Designing a nanobody against a bacterial mRNA interferase

The starting design is a nanobody modelled with all three binding loops against a bacterial mRNA interferase. Both the structures of the complexes and the effects on binding come from computation, not measurement.

Target: MTVGKPFRGVVVEVGFDPVVGHEQGKSRPCIVVQNDIGNRFSSTTIVVPLTDASHIKKPFPVYVLIRKGDGGLKKDSYALCDQVRVVDQQRFRGVYGTLAPANMSAVDQALRVSLGL

Starting nanobody: QVQLQESGGGLVQAGGSLRLSCAASGRTFLINAMGWFRQAPGKEREFVAAIKWVTGDTYDADSVKGRFAISRDNAKNTVYLQMNSLKPEDTAVYYCAARFLGSNLRSPESYSYWGQGTQVTVSS

Predicted complex (target, then binder):
Amino acid sequence: MTVGKPFRGVVVEVGFDPVVGHEQGKSRPCIVVQNDIGNRFSSTTIVVPLTDASHIKKPFPVYVLIRKGDGGLKKDSYALCDQVRVVDQQRFRGVYGTLAPANMSAVDQALRVSLGL
Amino acid sequence: QVQLQESGGGLVQAGGSLRLSCAASGRTFLINAMGWFRQAPGKEREFVAAIKWVTGDTYDADSVKGRFAISRDNAKNTVYLQMNSLKPEDTAVYYCAARFLGSNLRSPESYSYWGQGTQVTVSS
């Protein structure tokens, strides 16, 4: 595992859409889901955003519940596996931690469903 | 790929205060936590305080609890150690450290990047 490079399963804070001047856009935690060859050799990675579970009334089957504490998260969160996106690594605002293998496996399955694989 | 530079050390009388600064540069967008460690002559490097980069959660060694406070300034990629009610036993070289990932914030082995250290001397 290369120090200072993201790897699959890392939870990172990601800034989205810093549109004007020195204003920071909104940011949120995301799970890195790109394979580690891509993570090592590209300036971009692929992420799944996390959202506060208390804000979700009717979760879709491809939302994966990640309990508070796992991956360094401070709240129970849903991984929104239908909202896969590419981001430049410079959009990262720091690292929360690493997801437990069982939760990463659940994310893997939800991604397969979301992408028809 | 992260460089750390400490400042703010010096000589101070017992009961006094100092504020240490540590400026981080380079690939700082991948930092998980930053911390302060200290080493007195003939002793092992000892945990002082740490701060989680994203959440701002802080952790203190029992020996400094209530006297030292770690904080950060997001815009400047800088962490601070406010040291109050200093005692002669606080005399040491203070090191700033940063890590990408790790399980034990209190262990020096979980930190990949280190500053050169700044001397703090507390006279009685």
């Amino acid at each position: 595992m290369t120090v200072g490079k993201p790897f699959r399963g890392v939870v990172v804070e990601v800034g989205f859409d810093p549109v004007v001047g020195h204003e920071q856009g909104k940011s949120r935690p995301c799970i890195v889901v790109q394979n580690d060859i891509g993570n090592r050799f590209s300036s971009t990675t692929i992420v799944v955003p996390l959202t506060d579970a208390s804000h979700i009334k009717k979760p879709f089957p491809v939302y994966v519940l990640i309990r508070k504490g796992d991956g360094g998260l401070k709240k129970d969160s849903y991984a929104l596996c239908d909202q896969v996106r590419v981001v430049d690594q410079q959009r990262f605002r720091g690292v929360y931690g690493t997801l437990a293998p069982a939760n990463m496996s659940a994310v893997d399955q939800a991604l397969r469903v979301s992408l028809g694989l | 790929q992260v460089q750390l530079q400490e400042s703010g050390g010096g000589l101070v009388q017992a009961g006094g205060s100092l504020r240490l600064s540590c400026a981080a540069s380079g690939r700082t967008f991948l930092i998980n936590a930053m911390g302060w460690f200290r080493q007195a002559p003939g002793k092992e490097r000892e945990f002082v305080a740490a701060i989680k980069w994203v959440t701002g959660d802080t952790y203190d060694a029992d020996s400094v609890k209530g006297r030292f406070a770690i904080s950060r300034d997001n815009a400047k990629n800088t962490v601070y150690l406010q040291m109050n009610s200093l005692k002669p036993e606080d005399t040491a070289v203070y090191y700033c450290a940063a890590r990408f990932l790790g399980s034990n914030l209190r262990s020096p082995e979980s930190y990949s990047y280190w500053g050169q250290g700044t001397q703090v001397t507390v006279s009685s």

Residues are numbered sequentially along each chain, not by an antibody scheme. In the binder's CDR1, Phe29, Ile31 and Asn32 hydrogen-bond to the target backbone from Gly94 to Tyr96, while Leu30 lies against target Gly4, Lys5 and Phe92. In CDR2, Val54 and Thr55 meet target Tyr96, and binder Asp57 forms a salt bridge with target Lys74. In CDR3, Phe100 and Leu101 cover target Phe7 and Val95. Each round makes substitutions in the best nanobody so far, the incumbent, and is compared with it.

Round 1. What does Leu30Phe + Ser112Gly do to the starting design?

Result: The predicted effect is negative. Binder Phe30 trades target Lys5 for Pro6 and Gln89, while binder Phe29 loses that same glutamine, suggesting that the neighbouring rings compete for room. Binder Gly112 gives up a marginal contact with target Val3.

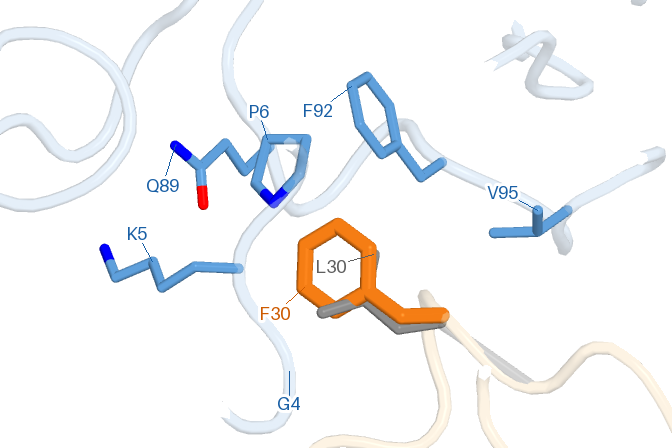
Leu30Phe is shown with the old side chain in gray, the new one in orange and target residues, including Pro6, Gln89 and Phe92, in blue. Dashes in these pictures mark polar contacts in a single prediction; some don't hold up in repeat predictions, and the text doesn't count them.

Round 2. How does Asn32Val + Val54Trp fare?

Result: The pair is predicted to weaken binding greatly, and no reliable pose emerges. Valine cannot reproduce binder Asn32's side-chain hydrogen bonds, and tryptophan may be too large for the space beside target Glu13 and Tyr96.

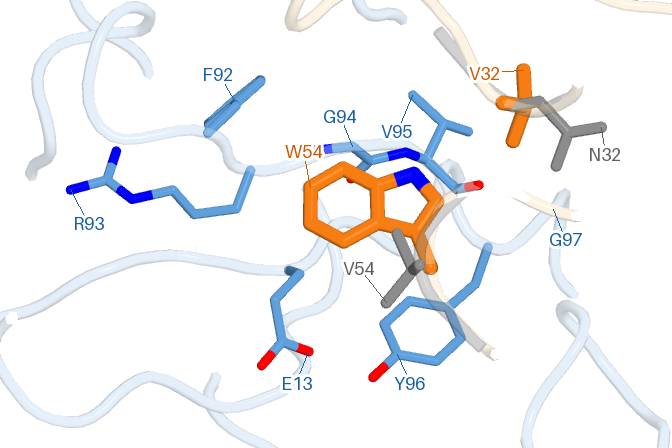
Asn32Val + Val54Trp is overlaid on the incumbent's pose near target Glu13, Val95 and Tyr96.

Round 3. What follows from Val54Tyr + Tyr113His?

Result: The predicted effect is strongly negative. The nanobody cannot be placed with confidence, so its new contacts are unknown. Tyrosine may crowd the valine's site against target Gly94, although replacing binder Tyr113, which rests on target Val3, could also contribute.

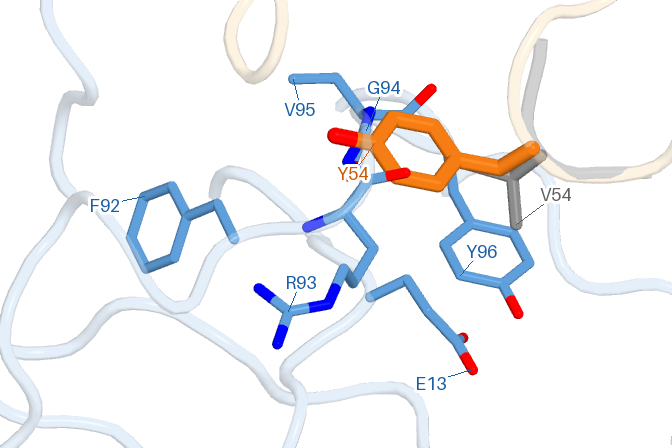
Val54Tyr is laid onto the incumbent's pose beside target Glu13, Gly94 and Tyr96.

Round 4. What is the effect of Phe29Asn + Leu30Met?

Result: The pair is predicted to strengthen binding and is carried forward. Binder Asn29 replaces packing against target Gln89 and Gln90 with a hydrogen bond to the Gln89 backbone, keeping its contacts with target Phe92 and Gly94. Binder Met30 leaves target Lys5 and reaches Pro6 and Val95. A flexible nonpolar chain plausibly suits that hydrophobic patch, but either substitution could supply the gain.

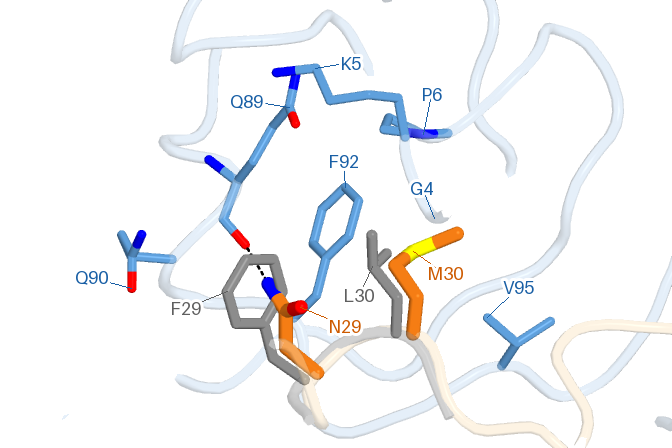
Phe29Asn + Leu30Met appears with target Pro6, Gln89, Phe92 and Val95.

Round 5. How does Asn32Phe + Phe100Val compare with the new incumbent?

Result: Binding is predicted to weaken. Binder Phe32 lies against target Val95 and Tyr96 but cannot make the asparagine's hydrogen bonds. Binder Val100 only grazes target Val3 and Gly4, probably because it lacks the reach of the ring it replaces.

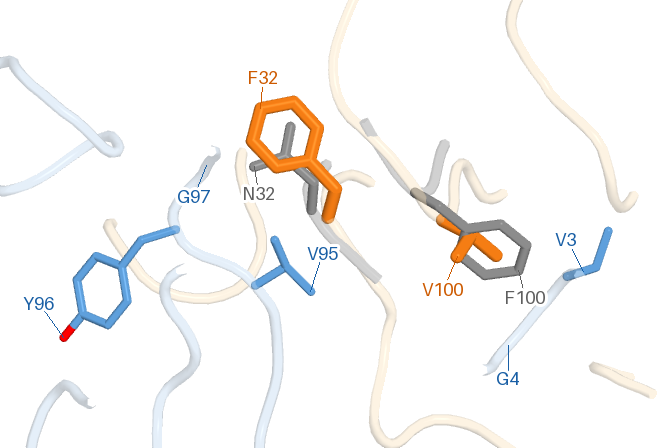
Asn32Phe + Phe100Val is shown with target Val3, Gly4, Val95 and Tyr96.

Round 6. What happens with Val54Ile + Thr55Arg?

Result: The predicted effect is negative. Binder Ile54 adds contact with target Arg93, and binder Arg55 gains hydrogen bonds to target Gly72 and Lys74. However, binder Asp57 loses its salt bridge to that lysine. The added positive charge may disturb the pairing at a cost that the new contacts do not repay.

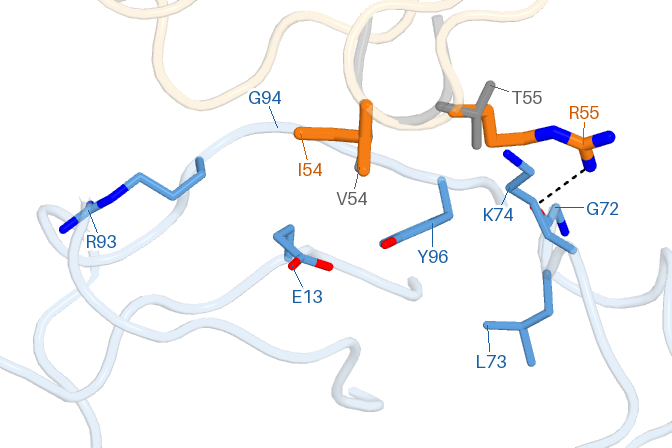
Val54Ile + Thr55Arg appears among target Gly72, Lys74, Arg93 and Tyr96.

Round 7. What does Asn29Phe + Val54Lys do?

Result: Much weaker binding is predicted, with no dependable pose. Restoring binder Phe29 removes the side chain that bonds to target Gln89, but the starting design accommodates that ring. Suspicion therefore falls more on the long, charged lysine.

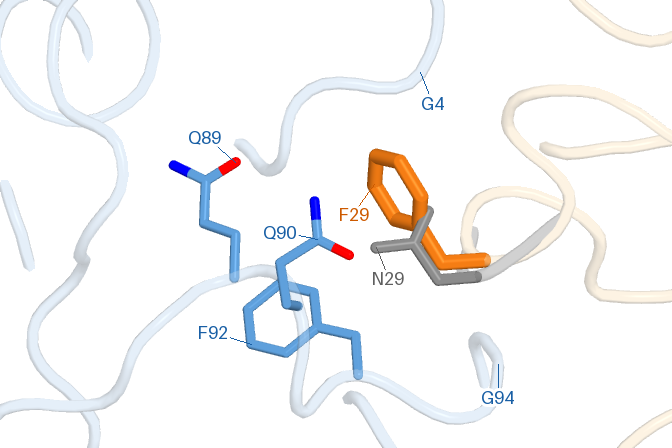
Asn29Phe is overlaid on the incumbent's pose near target Gln89, Gln90 and Phe92.

Round 8. How does Met30Tyr + Val54Tyr turn out?

Result: The pair is predicted to weaken binding sharply, and the nanobody's placement is uncertain. Both substitutions put bulky rings with polar tips where aliphatic side chains meet the target, so crowding is plausible at either site.

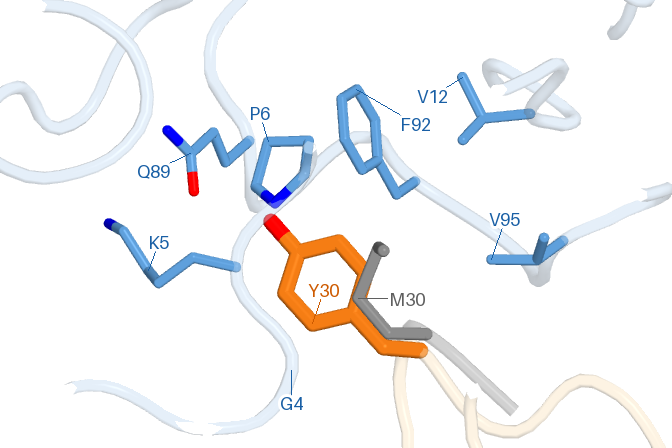
Met30Tyr is laid onto the incumbent's pose among target Pro6, Phe92 and Val95.

Round 9. What comes of Thr55Val + Leu101Asn?

Result: This round has a negative predicted effect. Binder Val55 keeps the threonine's contacts with target Lys74 and Tyr96. Binder Asn101 loses target Gly97 and only brushes Phe7, suggesting that a short polar side chain covers this nonpolar surface poorly.

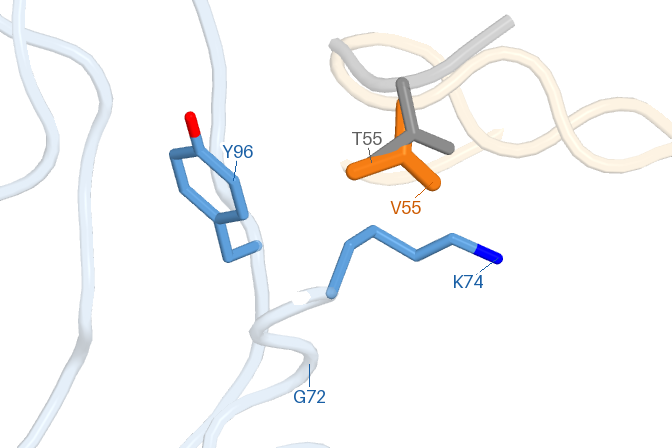
Thr55Val is shown beside target Gly72, Lys74 and Tyr96.

Round 10. How does Ile31Met + Ser112Asp fare?

Result: The predicted effect is positive, and this variant becomes the incumbent. Binder Met31 keeps the main-chain hydrogen bond to target Val95, which involves no side-chain atoms. Binder Asp112 settles against target Val3, where the serine has no lasting contact. That addition may help, though the two substitutions are not tested separately.

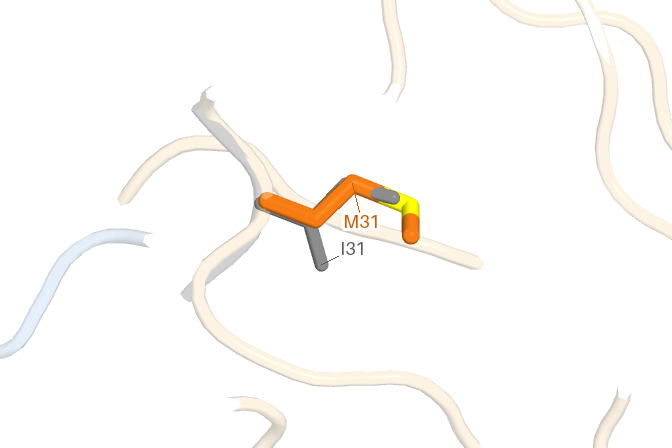
Ile31Met is shown with no target residue close enough to be drawn.

Round 11. What is the effect of Met30Leu + Val54Lys?

Result: Binding is predicted to weaken greatly, and no trustworthy pose is found. As in round 7, the lysine accompanies a return to a starting residue, which again points to binder position 54. Nearby target Glu13 offers an opposite charge, but apparently that is not enough.

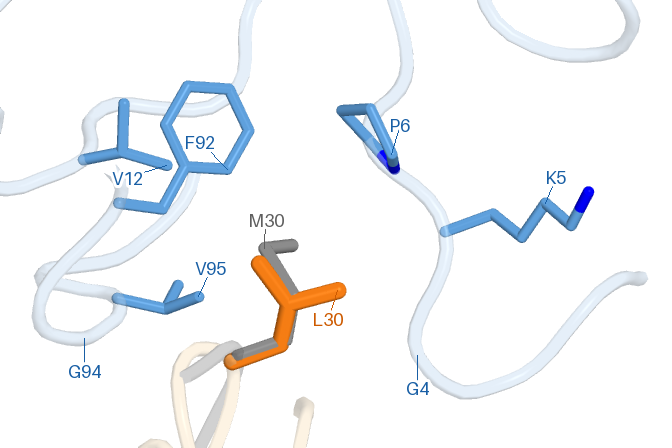
Met30Leu is overlaid on the incumbent's pose with target Pro6, Phe92 and Val95.

Round 12. What follows from Asn29Ala + Leu101Met?

Result: The predicted effect is strongly negative. Binder Ala29 loses the hydrogen bond to target Gln89, and binder Met101 keeps target Phe7 but loses Gly97. Elsewhere, binder Phe100 and Asp112 part from target Val95 and Val3, respectively, suggesting a loosening that spreads beyond the substituted sites.

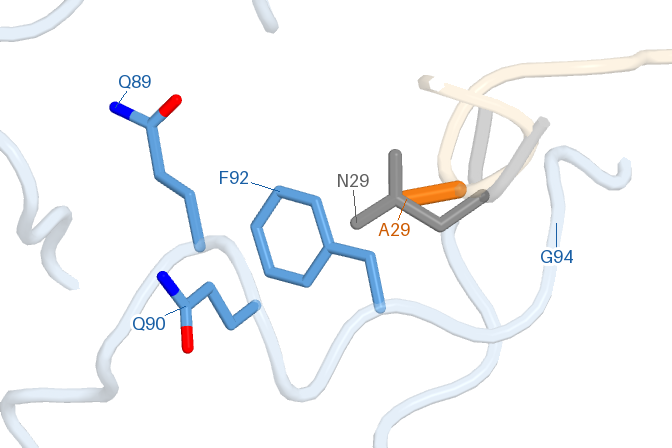
Asn29Ala appears with target Gln89, Gln90, Phe92 and Gly94.

Round 13. What happens with Trp53Leu + Leu101Ile?

Result: Predicted binding is about the same, so the incumbent stays. Binder Trp53 only skims target Arg93 and Gly94, leaving little contact to lose. Binder Ile101 keeps target Phe7 and Gly97 and adds Met1 and Val95, while binder Asn29 gains a hydrogen bond to the backbone of target Phe92. These extra contacts bring no clear net benefit.

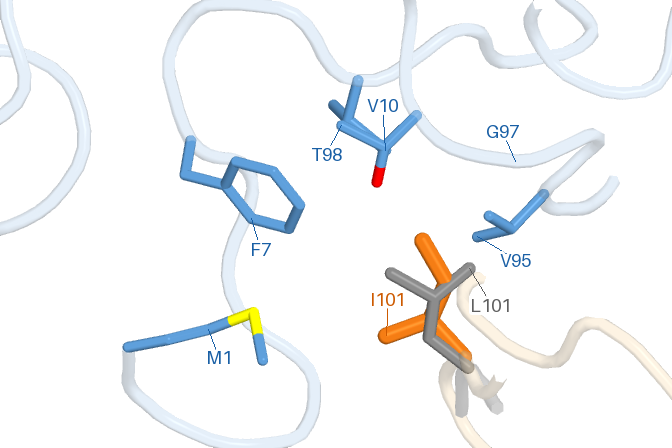
Leu101Ile is shown among target Met1, Phe7, Val95 and Gly97.

Round 14. How does Met30Phe + Asn32Gly compare?

Result: The pair is predicted to weaken binding. Binder Phe30 gains target Lys5 and Gln89 but loses Val95, and binder Asn29 no longer rests on target Phe92, echoing the disturbance in round 1. Binder Gly32 has no side chain to bond with the target backbone.

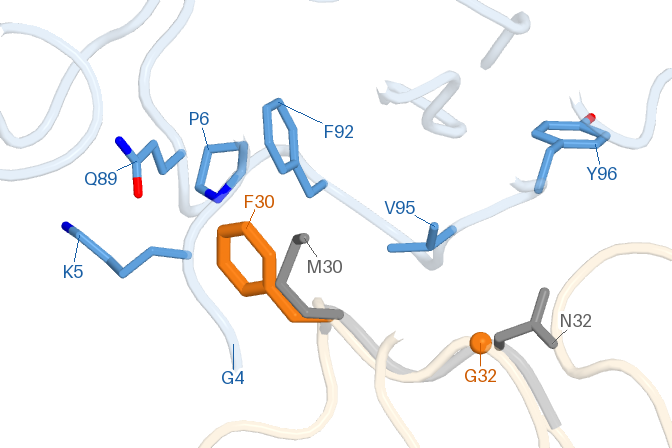
Met30Phe + Asn32Gly appears with target Gln89, Phe92, Val95 and Tyr96.

Round 15. What does Asn32His + Leu101Arg do?

Result: The predicted effect is roughly neutral, and the incumbent remains. Binder His32 touches target Val95 without the former hydrogen bonds, and binder Arg101 keeps target Phe7 but not Gly97. Binder Phe100 loses target Phe7 and Val95, while binder Met30 gains target Lys5 and Val10. The gains may offset the losses, but the contacts do not fully explain the tie.

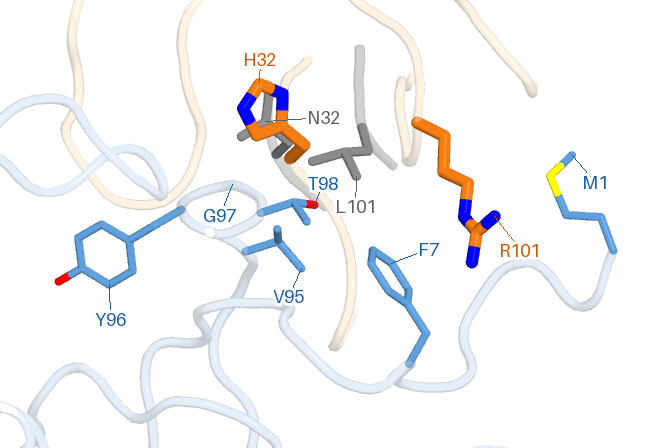
Asn32His + Leu101Arg is shown near target Phe7, Val95, Tyr96 and Gly97.

Round 16. What comes of Phe100Asp + Asp112Glu?

Result: Weaker binding is predicted. Binder Asp100 hydrogen-bonds to the backbone of target Gly4 but gives up the ring's broad packing across target Val3, Gly4, Lys5, Phe7 and Val95, probably a poor exchange on a largely nonpolar surface. Binder Glu112 also loses hold of target Val3.

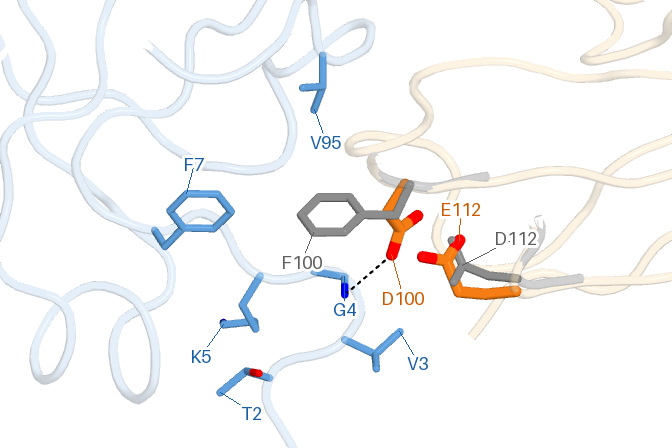
Phe100Asp + Asp112Glu appears with target Val3, Gly4, Phe7 and Val95.

Round 17. How does Asn32Val + Val54Lys turn out?

Result: The predicted effect is large and negative, with no credible pose to inspect. Since round 15 tolerates losing binder Asn32's hydrogen bonds, the lysine is the likelier cause, although the new valine may carry its own cost.

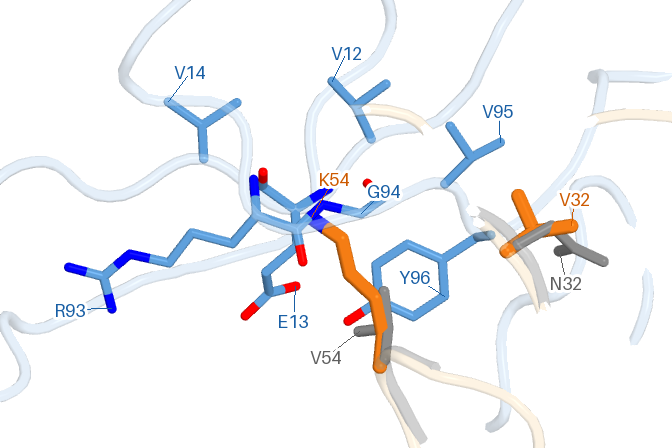
Asn32Val + Val54Lys is laid onto the incumbent's pose beside target Glu13, Gly94 and Tyr96.

Round 18. What is the effect of Ser103Lys + Ser110Glu?

Result: The pair is predicted to strengthen binding and is kept. Neither CDR3 position touches the target consistently before or after, so direct contacts do not explain the gain. An effect on loop shape or charge distribution is possible.

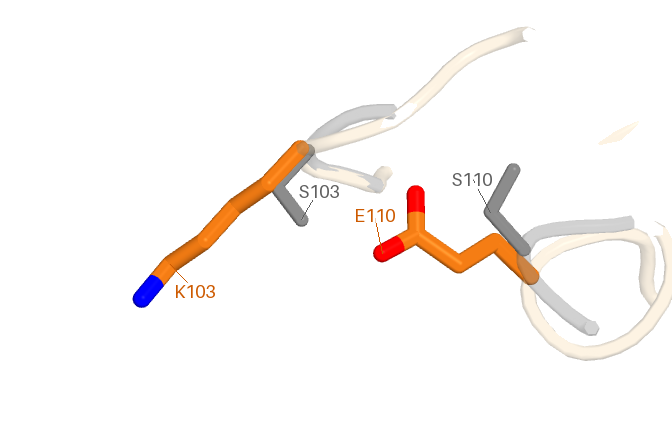
Ser103Lys + Ser110Glu is shown with no target residue near enough to be drawn.

The best design overall comes from round 18 and carries Phe29Asn + Leu30Met + Ile31Met + Ser103Lys + Ser110Glu + Ser112Asp. It is predicted to bind much more strongly than the starting design, and its interface is modelled with confidence.

Final nanobody: QVQLQESGGGLVQAGGSLRLSCAASGRTNMMNAMGWFRQAPGKEREFVAAIKWVTGDTYDADSVKGRFAISRDNAKNTVYLQMNSLKPEDTAVYYCAARFLGKNLRSPEEYDYWGQGTQVTVSS

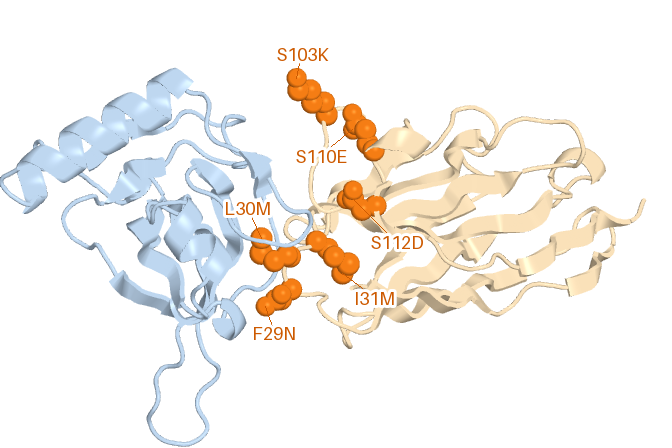
The whole final complex shows the target in pale blue, the binder in pale orange and the side chains that differ from the start as orange spheres.

Against this target, the predictions favor a CDR1 that hydrogen-bonds to exposed backbone. Binder positions 29 and 31 pair through their main chains with target Gly94 and Val95, and asparagine at 29 adds bonds to the backbone of target Gln89 and Phe92. At binder position 30, flexible methionine suits the patch around target Pro6, Phe92 and Val95. Binder Asn32 extends the hydrogen bonding, though histidine is tolerated in one pairing.

In CDR2, the predictions favor compact valine at 54 and an intact salt bridge from binder Asp57 to target Lys74. In CDR3, they favor phenylalanine at 100 across the target's N-terminal loop, leucine or isoleucine at 101 against target Phe7, and aspartate at 112 beside target Val3. Arginine at 101 is also tolerated in one pairing, and binder Lys103 and Glu110 are favored together for reasons that remain unclear.

Because the substitutions come in pairs, these preferences are inferences. The clearest thing to avoid is an aromatic residue or lysine at binder position 54, since every such variant has much weaker predicted binding and no reliable pose. The predictions also disfavor rings at 30, small replacements for the ring at 100, and new contacts gained at the expense of the salt bridge.